The target is a bacterial protein containing a TipAS antibiotic-recognition domain. Its binding site is largely helical, with aromatic and aliphatic side chains alongside charged patches. The binder is a nanobody, and residues are numbered sequentially along each chain, not by an antibody scheme.

Target sequence: MNRNIEPFDDKAYEEEAHRRWGDTPAWKESRRRTASYGPKDWEAIKKEADGIVRAMADLQATGADPTSPPAMDLADQYRRHIDRWFYPCSREIHAQLGTMYVEDPRFAATYEKYRPGLAVFVRDAIHANARRG

Starting nanobody: EVQLVESGGGVVQPGGSLRLSCAASGSIPSFRIMAWYRQAPGKQRELVALINGNGGTDSADSVKGRFTISRVNAKDTVYLQMNSLRPEDTALYYCYMMSFGPMLWLEYWGQGTLVTVSS

This is the structural model for those sequences.
């Protein structure tokens, strides 16, 4: 499986992500905002994000459809979290992020730690939320 | 893969000083946040000091004025200068890196270095 493939190259992935996003207003704004963030800010940011992702996992555990209104509402909370702390995050930008959360194994792994299949659930909820708006 | 290796921990008397260092190696992301966390036995891990992706620094209120984080520009090495140490600073100190962008962040942790402040 992964052992029979070239080792994961974090540098190559970072360069691709930068090429895709690095010259965007979102990237520049995120760098500008985070320049002023201290320990209290990062504690709040991480706690808020963790709470949203845990709520997603809890909803998934009930068997809820990722396209249901509760799932889409959580996706919109996640979008507003990014919008509040990092950059103006439209539903269209958020949909692109959702796709990447599944396609980039590093980000997929962060969701899988909460619950198996969560990355796909989150992506589907994000995409559904984007289509309703 | 990113690897973080801390050093510089040890035993020191109250009022003393220590300097921790963290060497980062591997595929180091170009935009990253570096930090020191600490965890005392039975307590939650807490953020102590950070360097933002653009080089700005800050520290937790509990250590402000006593601890200073710094970075060597030519190397992926960060330091934590700890002055006026108190017994409550006794903890396992972890180096931390966050690869940050318009997506969520990726987190990397060192193994930790023990600081004991005792008379």
């Amino acid at each position: 499986m992964n052992r029979n493939i070239e080792p994961f190259d974090d540098k190559a992935y970072e360069e691709e992500a930068h090429r895709r996003w690095g010259d965007t207003p979102a990237w520049k704004e995120s760098r500008r905002r985070t320049a002023s963030y201290g320990p209290k800010d990062w504690e709040a940011i991480k706690k808020e994000a963790d709470g949203i992702v845990r709520a997603m996992a809890d909803l998934q555990a009930t068997g809820a459809d990722p396209t249901s209104p509760p799932a889409m509402d959580l996706a919109d909370q996640y979008r507003r979290h990014i919008d509040r702390w990092f950059y103006p995050c439209s539903r269209e930008i958020h949909a692109q992020l959702g796709t990447m959360y599944v396609e980039d194994p590093r980000f997929a792994a962060t969701y899988e730690k909460y619950r198996p299949g969560l990355a796909v659930f989150v992506r589907d909820a994000i995409h559904a939320n984007a289509r309703r708006g | 893969e990113v690897q973080l290796v801390e050093s510089g921990g040890g035993v020191v008397q109250p009022g003393g000083s220590l300097r921790l260092s963290c060497a980062a190696s591997g595929s180091i992301p170009s935009f990253r946040i570096m930090a020191w966390y600490r965890q005392a036995p039975g307590k939650q891990r807490e953020l102590v000091a950070l360097i933002n992706g653009n080089g700005g620094t800050d520290s937790a209120d509990s250590v402000k004025g006593r601890f200073t984080i710094s970075r060597v520009n030519a190397k992926d090495t960060v330091y934590l200068q700890m002055n006026s140490l108190r017994p409550e600073d006794t903890a396992l100190y972890y180096c931390y890196m966050m690869s940050f962008g318009p997506m969520l962040w990726l987190e990397y942790w060192g193994q930790g270095t023990l600081v004991t402040v005792s008379s």

All structures and effects on binding are computed predictions, not measurements.

## Trial 1: P102I/L104F

P102I/L104F against the starting design: the predicted binding advantage goes to the start, which remains the running best. In the binder's CDR3, Pro102 rests against target Trp21, Trp27 and Tyr87, with a backbone hydrogen bond to Tyr87, while binder Leu104 meets target Tyr101 and Phe107. The variant cannot be placed reliably, so its contacts offer no explanation.

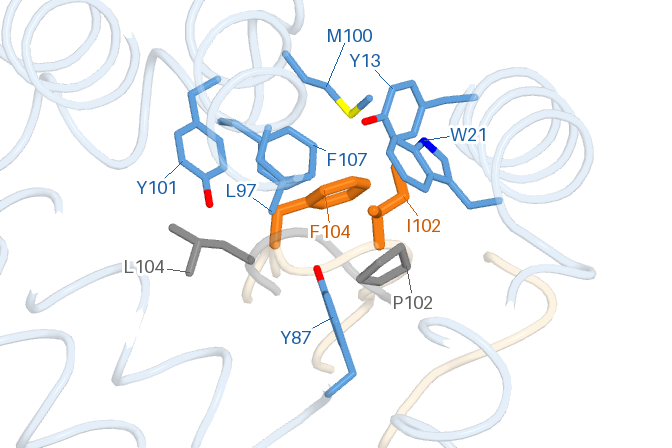
P102I/L104F, with old side chains in gray, new ones in orange, and target residues including Trp21, Tyr87, Tyr101 and Phe107 in blue. Throughout, dashed lines are the polar contacts of just the one model drawn; the description keeps to bonds found in a majority of the models.

## Trial 2: S27V/L104Y

Computed against the running best, S27V/L104Y is strongly negative for binding. Ser27, in CDR1, originally touches target Asp10, and tyrosine replaces the binder's Leu104 with a larger, hydroxyl-bearing ring. Again the pose is uncertain. Both variants so far put an aromatic residue at 104, which may fit poorly beside the target's own rings.

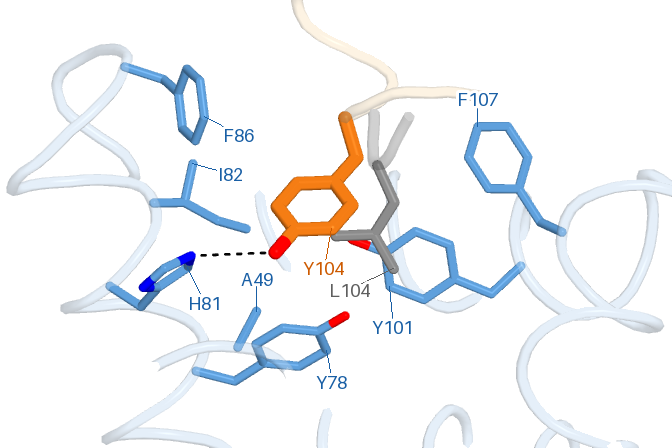
L104Y with target residues including Ile82, Phe86, Tyr101 and Phe107.

## Trial 3: F31N/G101R

In the F31N/G101R variant, the binder's predicted hold on the target is weaker. CDR1 position 31 trades packing against target Trp27 and Arg31 for a backbone hydrogen bond to Glu14. Where binder Gly101 only grazes target Trp27, arginine forms a salt bridge with Asp10 and lies along Tyr13 and Glu14. However, the binder shifts and loses framework bonds to target Lys40 and Lys46, which may outweigh these gains.

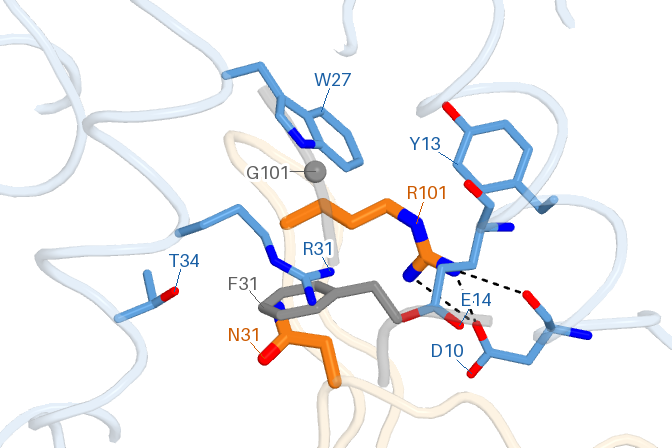
F31N/G101R with target Asp10, Tyr13, Glu14, Trp27, Arg31 and Thr34.

## Trial 4: F31D/F100I/M103G

Variant F31D/F100I/M103G has higher predicted affinity and becomes the running best. Binder Asp31 only brushes target Trp27 and Arg31. In CDR3, Ile100 keeps target Thr34 and Trp42 but gives up Phe86, and Gly103 loses methionine's packing against target Leu97 and Met100.

All three side chains shrink, while binder Arg32 gains a salt bridge to target Glu14. Less bulk may let the loops settle more comfortably, but no single replacement can take the credit.

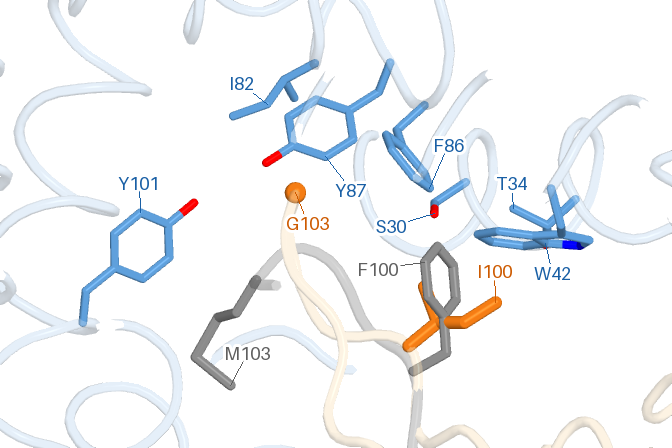
F100I/M103G with target residues including Thr34, Trp42, Phe86 and Tyr101.

## Trial 5: D31Q/L50S/W105I

Here D31Q/L50S/W105I sharply lowers predicted binding. Binder Gln31 gains packing and a hydrogen bond to target Thr34, but Ser50, in CDR2, loses most of leucine's contact with target Gly38 and Pro39. In CDR3, Trp105 spans target Ile45, Lys46, Ala49 and Phe86, whereas isoleucine reaches only Trp42 and Ile45. The binder moves and its salt bridge to target Lys40 breaks. The reduced nonpolar coverage is a plausible cause.

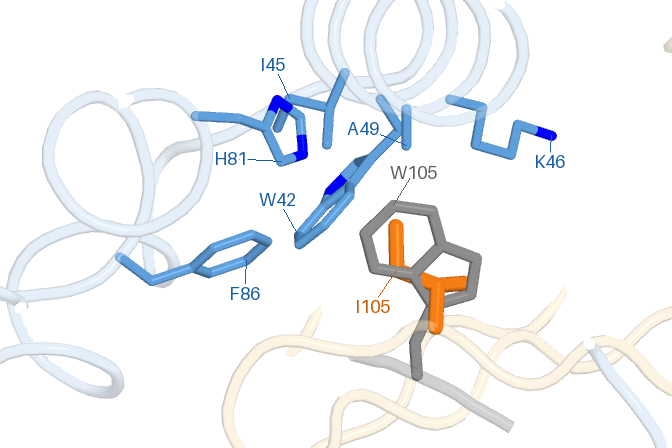
W105I with target residues including Trp42, Ile45, Lys46, Ala49 and Phe86.

## Trial 6: G101A/W105G

G101A/W105G against the running best: a large predicted advantage to the running best. Binder Ala101 firms up glycine's faint contact with target Phe107, but Gly105 keeps none of tryptophan's contacts. The pose changes, and binder Leu104 leaves target Tyr101 and Phe107. Together with the previous trial, this suggests that the broad indole at 105 anchors the loop.

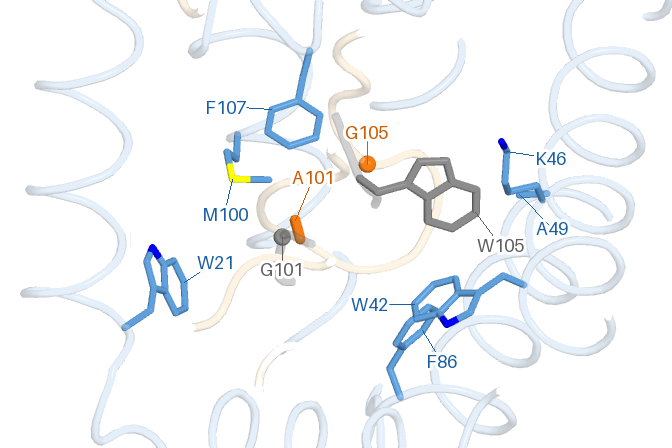
G101A/W105G with target residues including Lys46, Ala49, Phe86 and Phe107.

## Trial 7: G103V/L106F

The computed outcome of G103V/L106F is strongly negative for binding. Binder Val103 presses against target Leu97, Met100 and Tyr101, where glycine makes little contact. Phe106, also in CDR3, keeps leucine's partners, target Arg106 and Phe107, and adds Tyr13. Yet the binder repositions and loses contacts with target Gly38 and Lys40. Extra packing in one place may come at the expense of fit elsewhere.

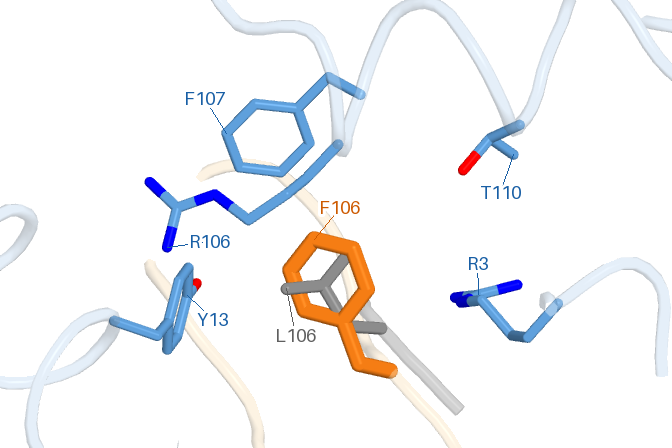
L106F with target residues including Tyr13, Arg106 and Phe107.

## Trial 8: S99R/L104H/L106M

With S99R/L104H/L106M, the binder's modelled grip is weaker. Ser99, in CDR3, hardly reaches the target, while arginine pairs with target Asp10 and Glu14 but also approaches the like-charged Arg106. Binder His104 retains target Phe107 and loses Tyr101 and Tyr111, and binder Met106 keeps leucine's contacts. Charge repulsion and a polar ring among aromatic neighbors could both contribute.

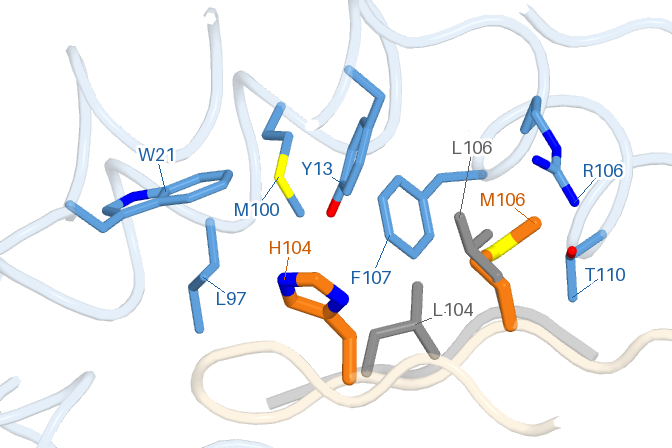
L104H/L106M with target residues including Tyr13, Arg106 and Phe107.

## Trial 9: I100L/G103N

Variant I100L/G103N has lower predicted affinity than the running best. Binder Leu100 touches target Thr34 and Trp42, just as isoleucine does. Replacing glycine, binder Asn103 lies against target Ile82 and Leu97 and hydrogen-bonds to Tyr101. The contacts alone do not explain the loss, though burying an amide in largely nonpolar surroundings may be costly.

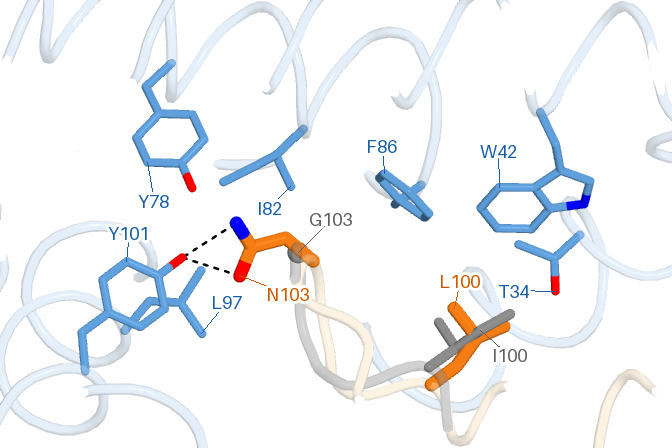
I100L/G103N with target residues including Thr34, Trp42, Ile82, Leu97 and Tyr101.

## Trial 10: G26K/L104P

Here G26K/L104P raises predicted binding, and both replacements are carried forward. CDR1 position 26 makes no lasting target contact as either glycine or lysine. Binder Pro104 keeps target Tyr101 but gives up Phe107 and Tyr111, so the contacts do not account for the gain. Proline restricts the backbone and may favor a loop shape suited to the site.

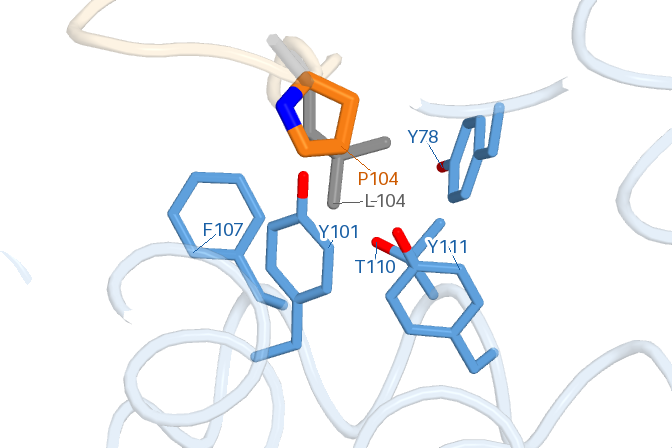
L104P with target residues including Tyr101, Phe107 and Tyr111.

## Trial 11: Y96I/G103W

Y96I/G103W against the running best: the predicted advantage goes to the variant, which takes its place. At the base of CDR3, Ile96 forfeits tyrosine's hydrogen bond to target Lys46. Where glycine only skims the surface, binder Trp103 nestles against target Ala17, Trp21, Met100 and Phe107 and makes a backbone hydrogen bond to Tyr101.

Its neighbors adjust. Binder Ile100 gains target Ser30 and Arg31, the backbone of binder Gly101 bonds to that same serine, and binder Pro104 leaves target Tyr101. The indole probably fills a hydrophobic space that methionine, valine and asparagine cover less well.

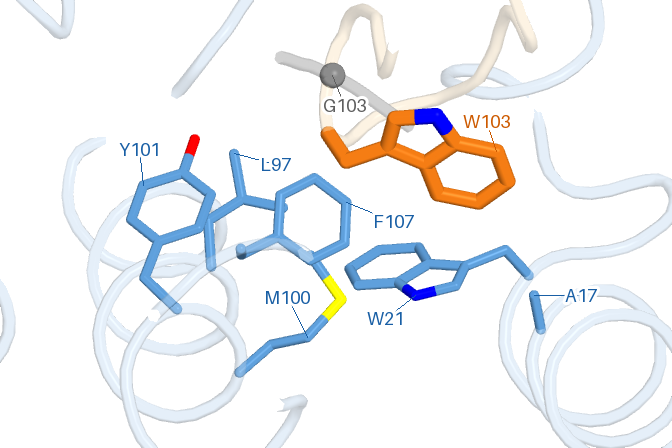
G103W with target Ala17, Trp21, Leu97, Met100, Tyr101 and Phe107.

## Trial 12: D31F/I100Y/W103G

Computed against the running best, D31F/I100Y/W103G is heavily unfavorable for binding. Binder Asp31 by now forms a salt bridge with target Arg31, which phenylalanine exchanges for packing against Trp27. Binder Tyr100 keeps target Trp42 and reaches Phe86 but loses Ser30, Arg31 and Thr34, while binder Gly103 retains only glancing contacts. The pose shifts, breaking the bridge to target Glu14. Losing both the indole and these charge pairs probably explains the drop.

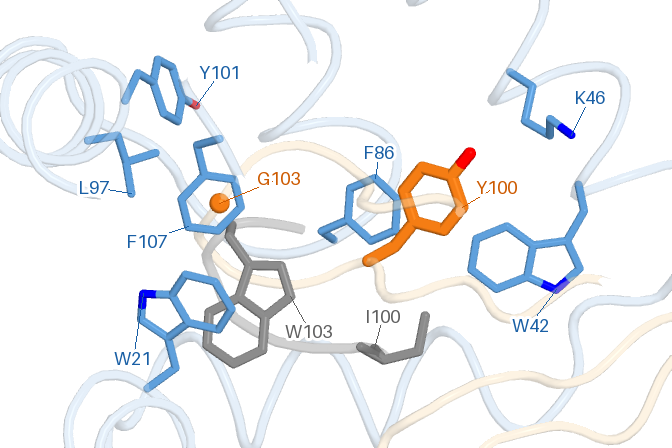
I100Y/W103G with target residues including Trp21, Trp42, Phe86, Tyr101 and Phe107.

## Trial 13: D31Y/L106N

In the D31Y/L106N variant, the binder is expected to hold the target less tightly. Binder Tyr31 hydrogen-bonds to target Glu14 and still touches Arg31, but cannot pair with its charge. Binder Asn106 keeps target Phe107 and loses Arg106. A new salt bridge from binder Arg32 to target Asp10 apparently does not compensate.

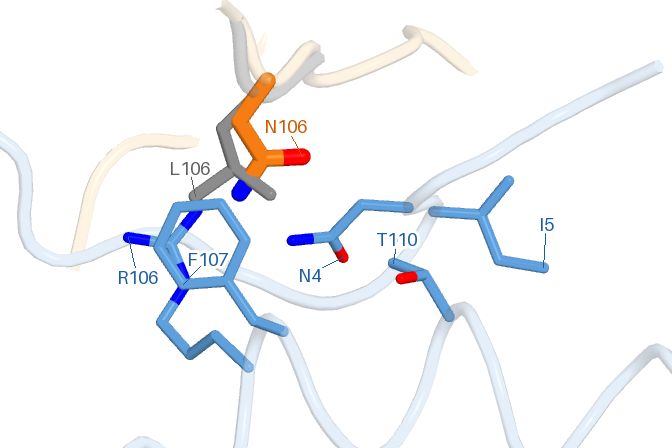
L106N with target residues including Arg106, Phe107 and Thr110.

## Trial 14: D31E/I100T/G101N

Variant D31E/I100T/G101N has much lower predicted affinity. Binder Glu31 keeps the negative charge yet loses the salt bridge to target Arg31. The smaller, polar Thr100 sheds isoleucine's packing, and its neighbor in the binder, Asn101, loses the backbone bond to target Ser30. Binder Trp103 and Trp105 also part from target Trp21 and Phe86, respectively, suggesting that the disturbance spreads along the loop.

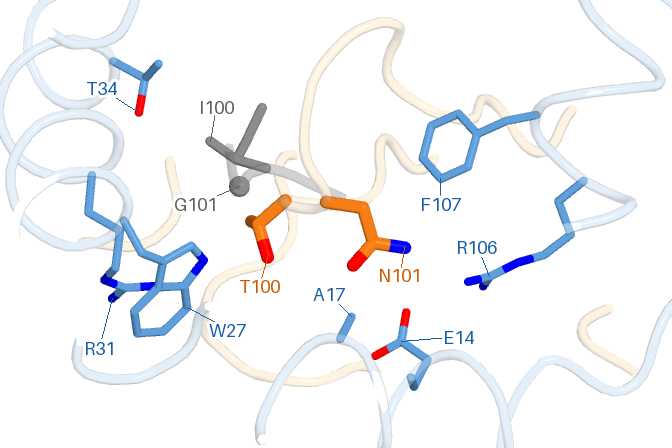
I100T/G101N with target residues including Ala17, Trp27, Arg31 and Thr34.

## Trial 15: I33R/W105F

Here I33R/W105F greatly lowers computed binding. In CDR1, Arg33 keeps isoleucine's contact with target Trp42 and adds a hydrogen bond to Thr34. Binder Phe105 holds target Trp42 and Lys46 but misses Ile45, Ala49 and Phe86. The binder shifts and loses packing against target Ser30 and Arg31. A single ring may be too small to stand in for the indole, although the arginine could share responsibility.

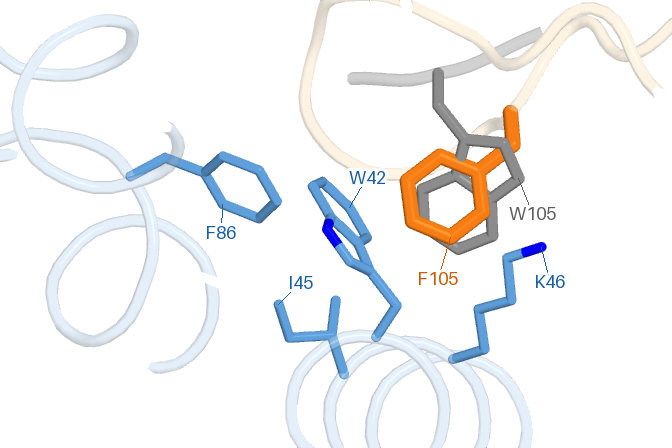
W105F, with the old binder laid onto the new pose, beside target Trp42, Ile45, Lys46 and Phe86.

## The resulting design

The overall best is the design from trial 11, which carries G26K/F31D/Y96I/F100I/M103W/L104P. It is predicted to bind far better than the start, and its interface is modelled with confidence.

Final nanobody: EVQLVESGGGVVQPGGSLRLSCAASKSIPSDRIMAWYRQAPGKQRELVALINGNGGTDSADSVKGRFTISRVNAKDTVYLQMNSLRPEDTALYYCIMMSIGPWPWLEYWGQGTLVTVSS

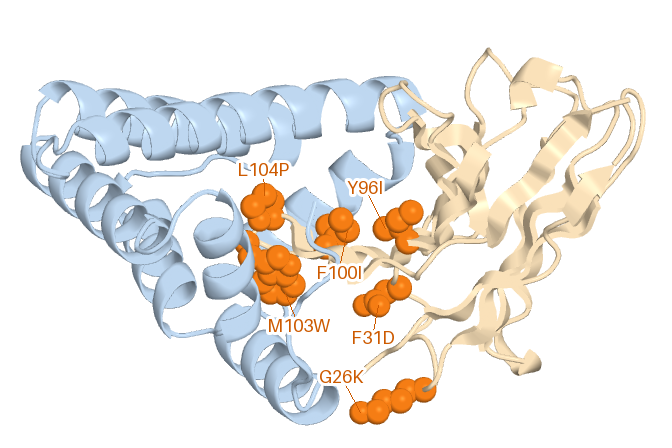
The final complex, with the target in pale blue, the binder in pale orange, and side chains that differ from the start as orange spheres.

## What this target wants

Every trial combines replacements, so preferences at single positions are inferences. The predictions favor a hydrophobic CDR3 built around two tryptophans: Trp103 against target Ala17, Trp21, Met100 and Phe107, and Trp105 against target Trp42, Ile45, Lys46, Ala49 and Phe86. Around them they favor a branched, nonpolar isoleucine at binder position 100, glycine at 101, prolines at 102 and 104, and leucine at 106. In the final model, binder Pro104 rests against target Ile82 and Phe86.

The favored design supports this core with salt bridges from binder Asp31, Arg32, Asp61 and Glu107 to target Arg31, Glu14, Lys40 and Lys46, respectively. The predictions disfavor shrinking either binder tryptophan, adding a side chain at 101, placing an aromatic ring at 100 or 104, and replacing Asp31. They also disfavor gaining local contacts at the price of pulling CDR2 and the framework away from target Gly38 and Lys40.